The surface this nanobody covers, on a DUF4354 family protein from Pseudomonas aeruginosa, consists mostly of β-strands, with neighbouring loops and a little helix. All structures and outcomes here come from prediction, and none has been measured.

Target: PPAISRFFTLLPLGISHPLSVFARQGDKGSVSVGDKHFRTQAFKVRLVNAAKSEISLKNSCLVAQSAAGQSFRLDTVDEELTADTLKPGASVEGDAIFASEDDAVYGASLVRLSDRCK

Starting nanobody: QVQLVETGGGLVQAGGSLRLSCAASGRKIRSMLIAWFRQAPGTEREFVALINASRTIDYADSVKGRFVISRDNDKNMAYLQMNSLKSEDTAIYYCGAVEKLGYDAEPFQELIDYWGQGTQVTVSS

This is the structural model for those sequences.
């Protein structure tokens, strides 16, 4: 049978826009950097602008979150997900990779957009 | 296809400072993880510092507190500010970029997709 995708839709925190974020877990990984060992969790992410007006993404960033509320910041992301704007009815899709120094990132189950990226 | 060019190397006395620049062209680097490595003669390339797409930073223990990595995504640039330089910092410094992290359990160096040609830093006495 085909794989069942699970997507989570969140309203943007601090922004009242009809942008939908869909995400499903992808591959797990790990990377050794010097004496440290980072764990990585990929998500396939789709951003959908269902509104009738263009939405700016310029100051937005993707954040992964566990059910317990721990947040994980983006490590790398496909270029398609870095668009500055999204036209009405348009969507973009790509991989986003999040990391933690321990295996906490493997518990990430949600992806959301944040306006607190600096 | 991304091209990386390092500048800012040179000769400096111990205790001095240098600022290295990594200019990227071909594609925007805002989506990527950027890292600096260095290689002294007769040694393997060693990790120095990294900054990921969300600006999370990590340093090798040998440079922590003395070096500062940063990026300017609008200018498609990354930087390495090197302070309190020591003779053991003498090396060719390389800028590297990772397009997509997290598939493999490979050493980080092997995940670098694009390398610059390097810039020489020489710290005298």
């Amino acid at each position: 049978p085909p794989a069942i995708s699970r997507f989570f839709t969140l309203l943007p925190l601090g922004i009242s826009h009809p942008l939908s974020v869909f995400a499903r877990q992808g591959d797990k990984g790990s990377v050794s950097v010097g004496d440290k060992h980072f764990r990585t969790q990929a998500f396939k992410v789709r951003l959908v602008n269902a509104a009738k007006s263009e939405i700016s993404l310029k100051n937005s960033c993707l954040v992964a979150q566990s059910a317990a509320g721990q947040s994980f910041r983006l490590d790398t992301v496909d270029e398609e997900l870095t668009a500055d704007t999204l036209k009405p009815g348009a969507s973009v899709e790509g991989d986003a990779i999040f990391a933690s120094e321990d295996d906490a990132v493997y518990g990430a189950s949600l992806v959301r957009l944040s306006d607190r990226c600096k | 296809q991304v091209q990386l060019v390092e500048t800012g190397g040179g000769l400096v006395q111990a205790g001095g400072s240098l600022r290295l620049s990594c200019a990227a062209s071909g594609r925007k680097i805002r989506s990527m993880l950027i890292a600096w490595f260095r290689q002294a003669p007769g040694t393997e390339r060693e990790f120095v510092a990294l900054i990921n797409a969300s600006r999370t930073i990590d340093y090798a223990d040998s440079v922590k507190g003395r070096f500062v990595i940063s990026r300017d995504n609008d200018k498609n640039m990354a930087y390495l500010q090197m302070n309190s330089l020591k003779s053991e910092d003498t090396a060719i410094y390389y800028c590297g970029a990772v397009e997509k992290l997290g598939y493999d359990a490979e050493p980080f160096q092997e995940l670098i997709d694009y390398w610059g040609q390097g810039t020489q830093v020489t710290v005298s006495s």

Numbering is sequential along each chain and follows no antibody scheme. Every replacement is in the binder and is made on the template, the best design so far.

What does T56R + F108Y, in CDR2 and CDR3, do to the starting design?

Result: The pair is expected to hurt badly, leaving no reliable pose. Binder Thr56 only grazes target Arg73, while binder Phe108 rests on target Val31 and Val33. Charge repulsion or a hydroxyl on this greasy patch could be responsible.

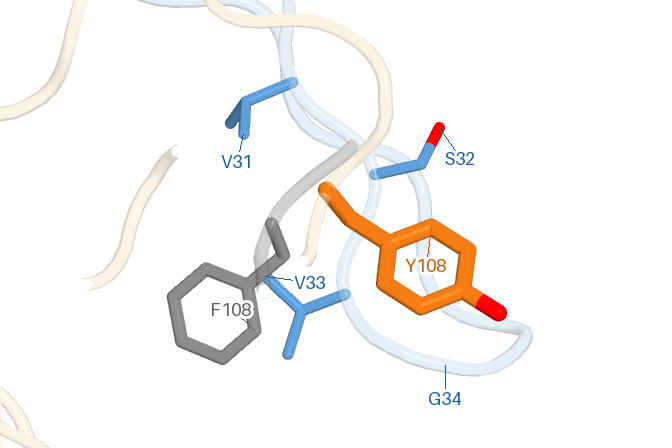
F108Y beside target Val31, Ser32 and Val33, with the old side chain gray, the new one orange and target residues blue. Dashes in these pictures mark polar contacts in a single prediction; the text counts only contacts that most of the models share.

What about T56V alone?

Result: It is expected to help, and becomes the template. Swapping a hydroxyl for a methyl turns a glancing touch into packing against target Arg73, probably because arginine's hydrocarbon stem suits a nonpolar neighbour. Nearby hydrogen bonds also rearrange.

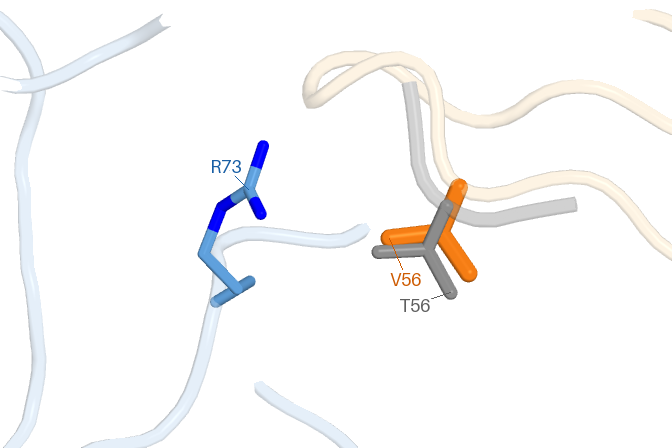
T56V beside target Arg73.

How does S31L + L50Q + E99F, spanning all three CDRs, fare?

Result: A large loss is expected, with no dependable pose. In the template, binder Ser31 hydrogen-bonds to target Val77, binder Leu50 covers target Val33, and binder Glu99 makes little contact. Added bulk or lost hydrophobic cover could each explain it.

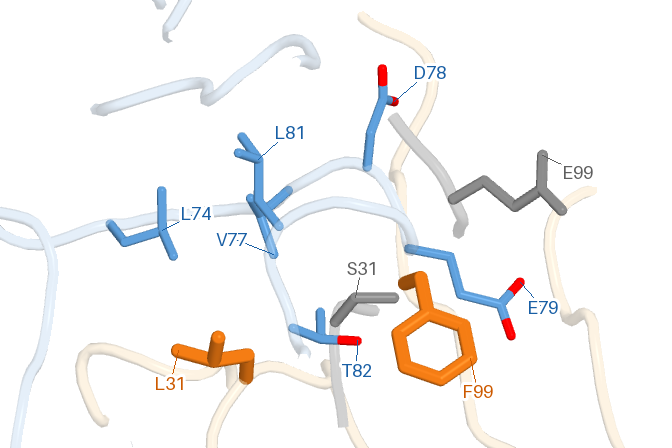
S31L and E99F near target Leu74, Val77, Asp78 and Glu79.

What follows from S54R + D104L, in CDR2 and CDR3?

Result: These replacements are expected to hurt severely, and no convincing complex forms. Binder Ser54 sits against target Arg73 and bonds to the Leu74 backbone, whereas binder Asp104 is peripheral. A long cation may fit poorly beside Arg73, though it is not tested alone.

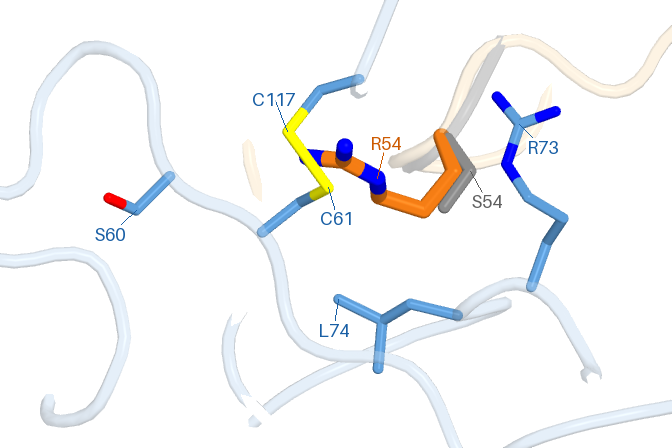
S54R, laid onto the template's pose, near target Cys61, Arg73 and Leu74.

What does L111F do in CDR3?

Result: It is expected to hurt. Binder Leu111 packs against target Val31, but phenylalanine holds no stable contact, suggesting that a rigid ring fits less well.

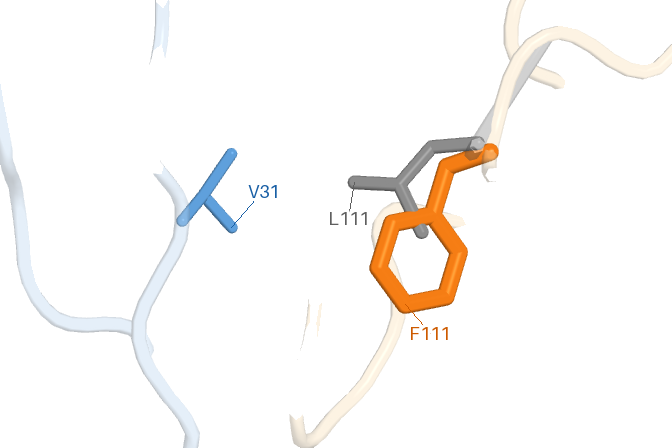
L111F beside target Val31.

How does S54L in CDR2 compare with the template?

Result: This single replacement is expected to hurt greatly, and the pose becomes uncertain. Leucine lacks the hydroxyl that lets serine bond to the backbone of target Leu74. The site seems to need a small polar residue.

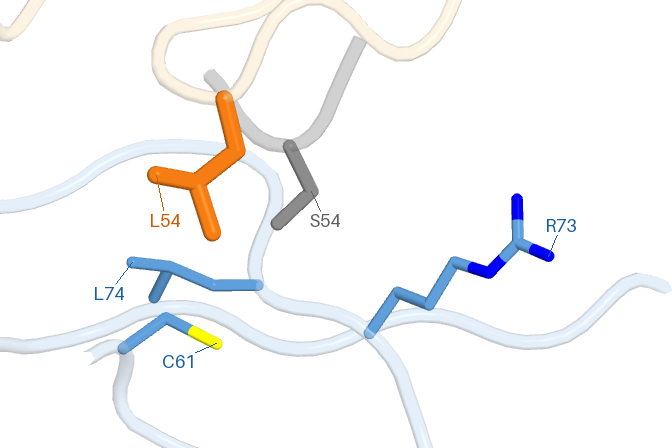
S54L near target Cys61, Arg73 and Leu74.

And L111V?

Result: Little change is expected, so the template stays. Valine still meets target Val31 and gains a backbone bond to target Ser32, while binder Phe108 loses its own bond to Ser32 and its packing on target Val33. The shifts may cancel.

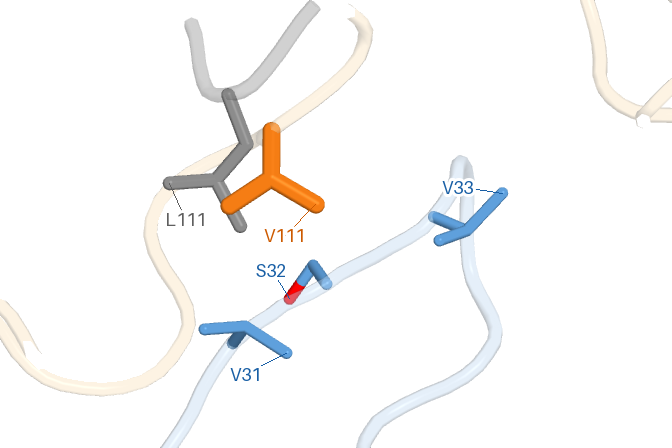
L111V beside target Val31, Ser32 and Val33.

What comes of A53V + P107T, in CDR2 and CDR3?

Result: The pair is expected to help and is carried forward. Binder Val53 keeps alanine's backbone bond to target Asp75 and adds packing across Leu74, Asp75 and Thr76. Binder Thr107, like proline, only brushes the target. Better filling at 53 is a plausible cause, but is not isolated.

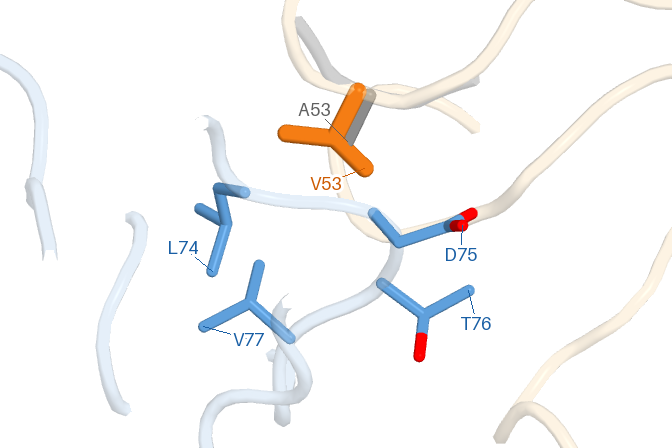
A53V against target Leu74, Asp75, Thr76 and Val77.

How does V53W + S54W + L101K, in the same loops, turn out?

Result: Heavy damage is expected, with no trustworthy pose. Two large rings replace the small residues paired with the backbone of target Leu74 and Asp75. Lysine also puts a charge where binder Leu101 packs on target Thr40 and Asp75. Any of these could disrupt the fit.

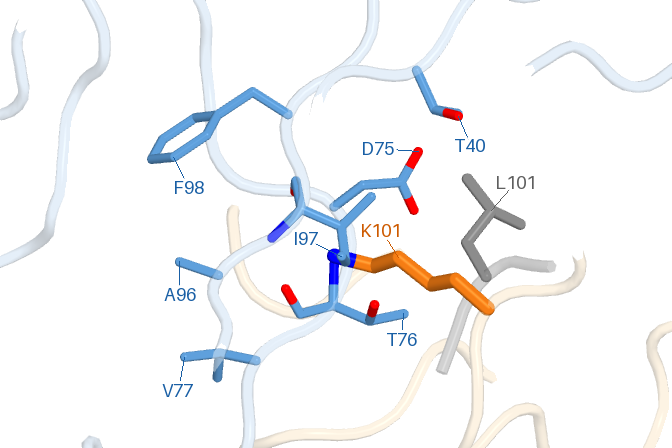
L101K, laid onto the template's pose, near target Thr40, Asp75, Thr76 and Ile97.

What is the effect of R30K in CDR1?

Result: It is expected to hurt. Both side chains form a salt bridge with target Asp84, and both pack on target Thr82 and bond to its backbone. The contacts do not explain the difference.

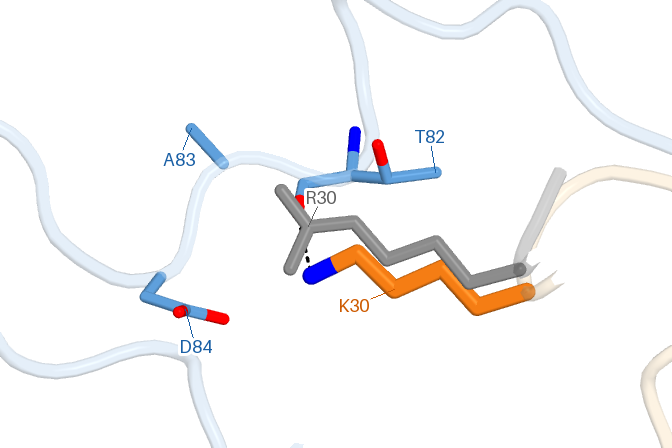
R30K beside target Thr82, Ala83 and Asp84.

What about Y103E in CDR3?

Result: It is expected to be neutral and is not kept. Tyrosine skims target Gly29, Ser30 and Thr40, and glutamate skims only Ser30, so there is probably little to lose.

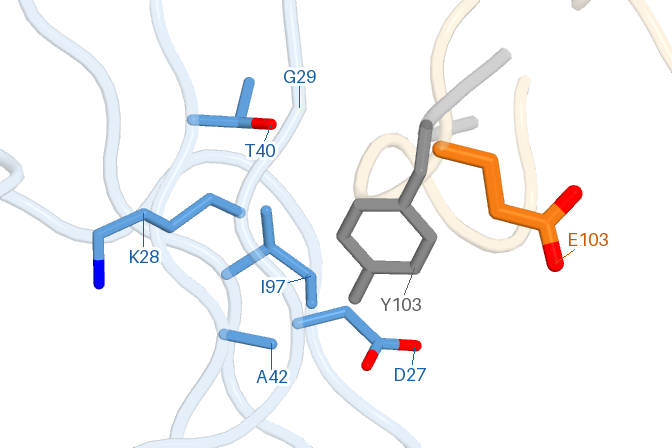
Y103E near target Asp27, Lys28, Gly29 and Thr40.

How does S31A in CDR1 fare?

Result: The replacement is expected to hurt. Alanine retains the backbone bond and packing with target Val77, and even reaches target Glu79. Serine's hydroxyl may matter, but no lost contact accounts for the decline.

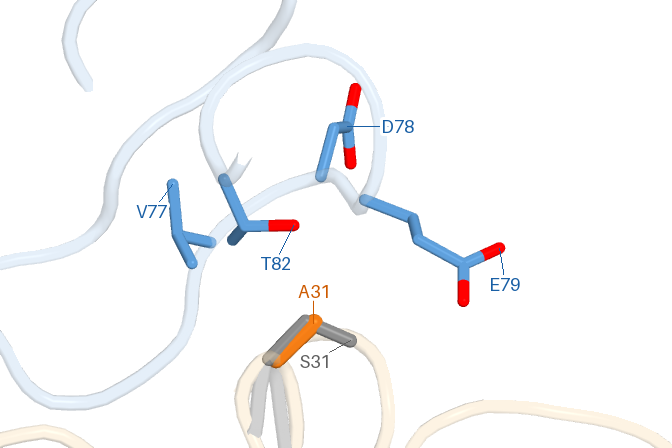
S31A near target Val77, Asp78, Glu79 and Thr82.

What does E99P + L111Y do within CDR3?

Result: Together they are expected to hurt. Binder Pro99 stays marginal and Tyr111 still meets target Val31. Elsewhere, binder Arg27 loses its salt bridge to target Glu79, and binder Lys100 and Leu101 lose packing on target Ile97 and Asp75, respectively. Either replacement might shift the loop.

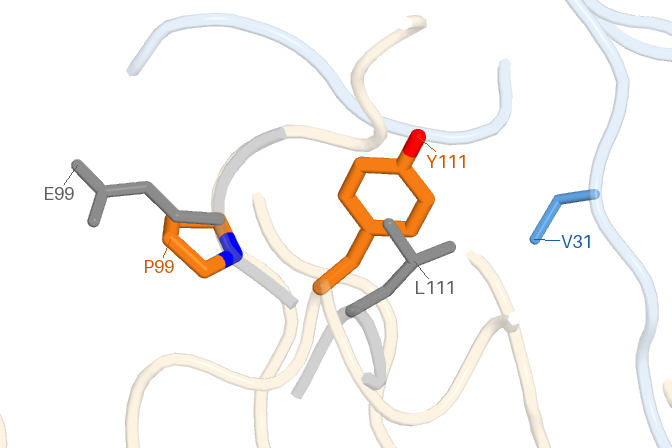
E99P and L111Y with target Val31.

What follows from S31F + T107L + L111F, in CDR1 and CDR3?

Result: This design is expected to hurt substantially. Binder Phe31 packs on target Val77 and Thr82 but loses the backbone bond to Val77, perhaps because its ring holds the chains apart. Binder Leu107 remains peripheral. Phe111 meets target Val31 here, though it was unfavorable alone and may share the blame.

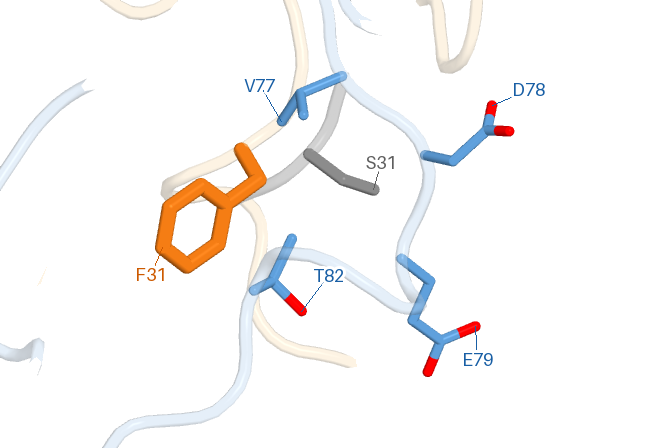
S31F near target Val77, Asp78, Glu79 and Thr82.

How does N52T + Y103S + E106R, in CDR2 and CDR3, compare?

Result: The combination is expected to help, and is the new template. Binder Thr52 keeps asparagine's packing on target Asp75 and adds a hydrogen bond to the Leu74 backbone. Binder Val53 also pairs with that backbone, and binder Asp58 gains a salt bridge to target Arg73. Binder positions 103 and 106 make little contact before or after. This hints at a better-seated CDR2, without singling out one replacement.

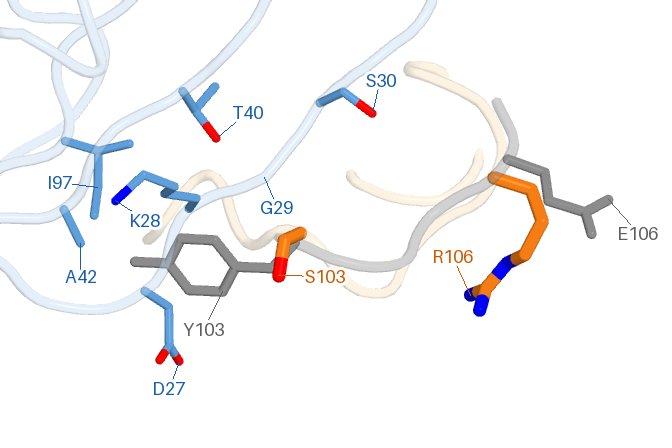
Y103S and E106R near target Asp27, Lys28, Gly29 and Ser30.

What comes of T52I + R55F + A105G, in those loops?

Result: It is expected to hurt sharply. Binder Ile52, lacking a hydroxyl, loses the bond to target Leu74. Binder Phe55 adds target Cys117 to arginine's contact with Lys118, and binder Gly105 bonds to the backbone of target Ser30. These gains apparently cannot offset the losses, which include salt bridges to target Glu79 and Arg73.

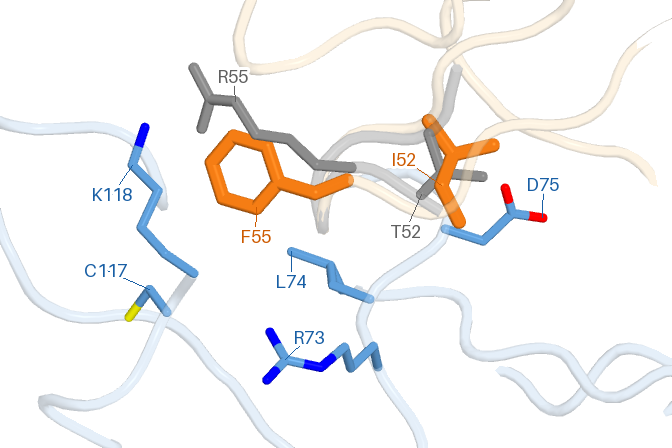
T52I and R55F near target Arg73, Leu74, Asp75, Cys117 and Lys118.

What about L33F + S54T + F108G, one in each CDR?

Result: A large setback is expected. Binder Phe33 meets target Asp75 as leucine does, but binder residues 52 to 54 lose several bonds to the backbone of target Leu74. Binder Gly108 keeps its backbone bond to target Ser32 while giving up the packing on Val31 and Val33. Both weakened regions may contribute.

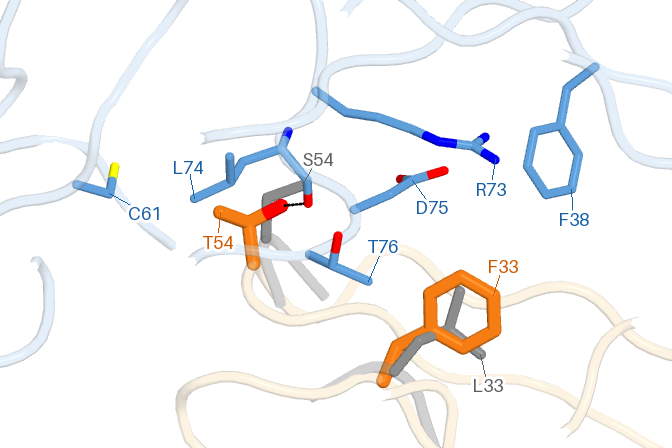
S54T and L33F near target Arg73, Leu74, Asp75 and Thr76.

How does S103G + R106Y + L111I in CDR3 turn out?

Result: No real change is expected, and the template stands. Binder residues 103 to 105 gain hydrogen bonds to the backbone of target Ser30, Tyr106 stays marginal, and Ile111 preserves leucine's packing on target Val31. The extra bonds bring no evident net benefit.

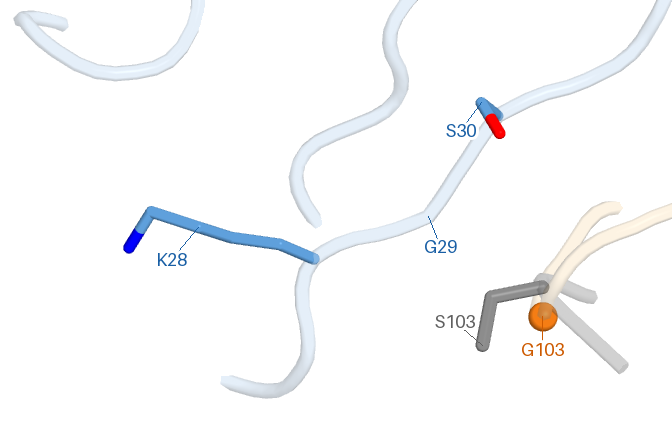
S103G near target Lys28, Gly29 and Ser30.

The best design overall carries N52T + A53V + T56V + Y103S + E106R + P107T. It is predicted to be far better than the start, with a confidently modelled interface.

Final nanobody: QVQLVETGGGLVQAGGSLRLSCAASGRKIRSMLIAWFRQAPGTEREFVALITVSRVIDYADSVKGRFVISRDNDKNMAYLQMNSLKSEDTAIYYCGAVEKLGSDARTFQELIDYWGQGTQVTVSS

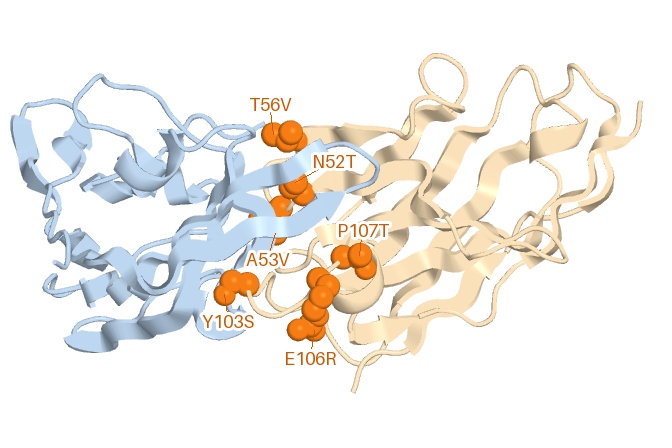
The final complex, with the target pale blue, the binder pale orange and side chains that differ from the start as orange spheres.

The predictions favor a binder that hugs the target strand from Arg73 to Val77. This means small hydroxyl-bearing residues at binder positions 31 (Ser), 52 (Thr) and 54 (Ser), compact valines at 53 and 56, and Leu101 against target Thr76. A second patch, target Val31 and Val33, takes hydrophobic cover from binder Phe47, Leu50, Phe108 and an aliphatic residue at 111.

Around these patches, the favored design pairs binder Arg27 with target Glu79, binder Arg30 with target Asp84, binder Lys100 with target Asp78 and Asp95, and binder Asp58 with target Lys36 and Arg73. Binder position 103 appears tolerant. The predictions argue against bulk at 54, rings at 111, lysine at 30 and alanine at 31. Less certainly, because the evidence comes from combined replacements, they also discourage bulk at 31 and replacing Phe108.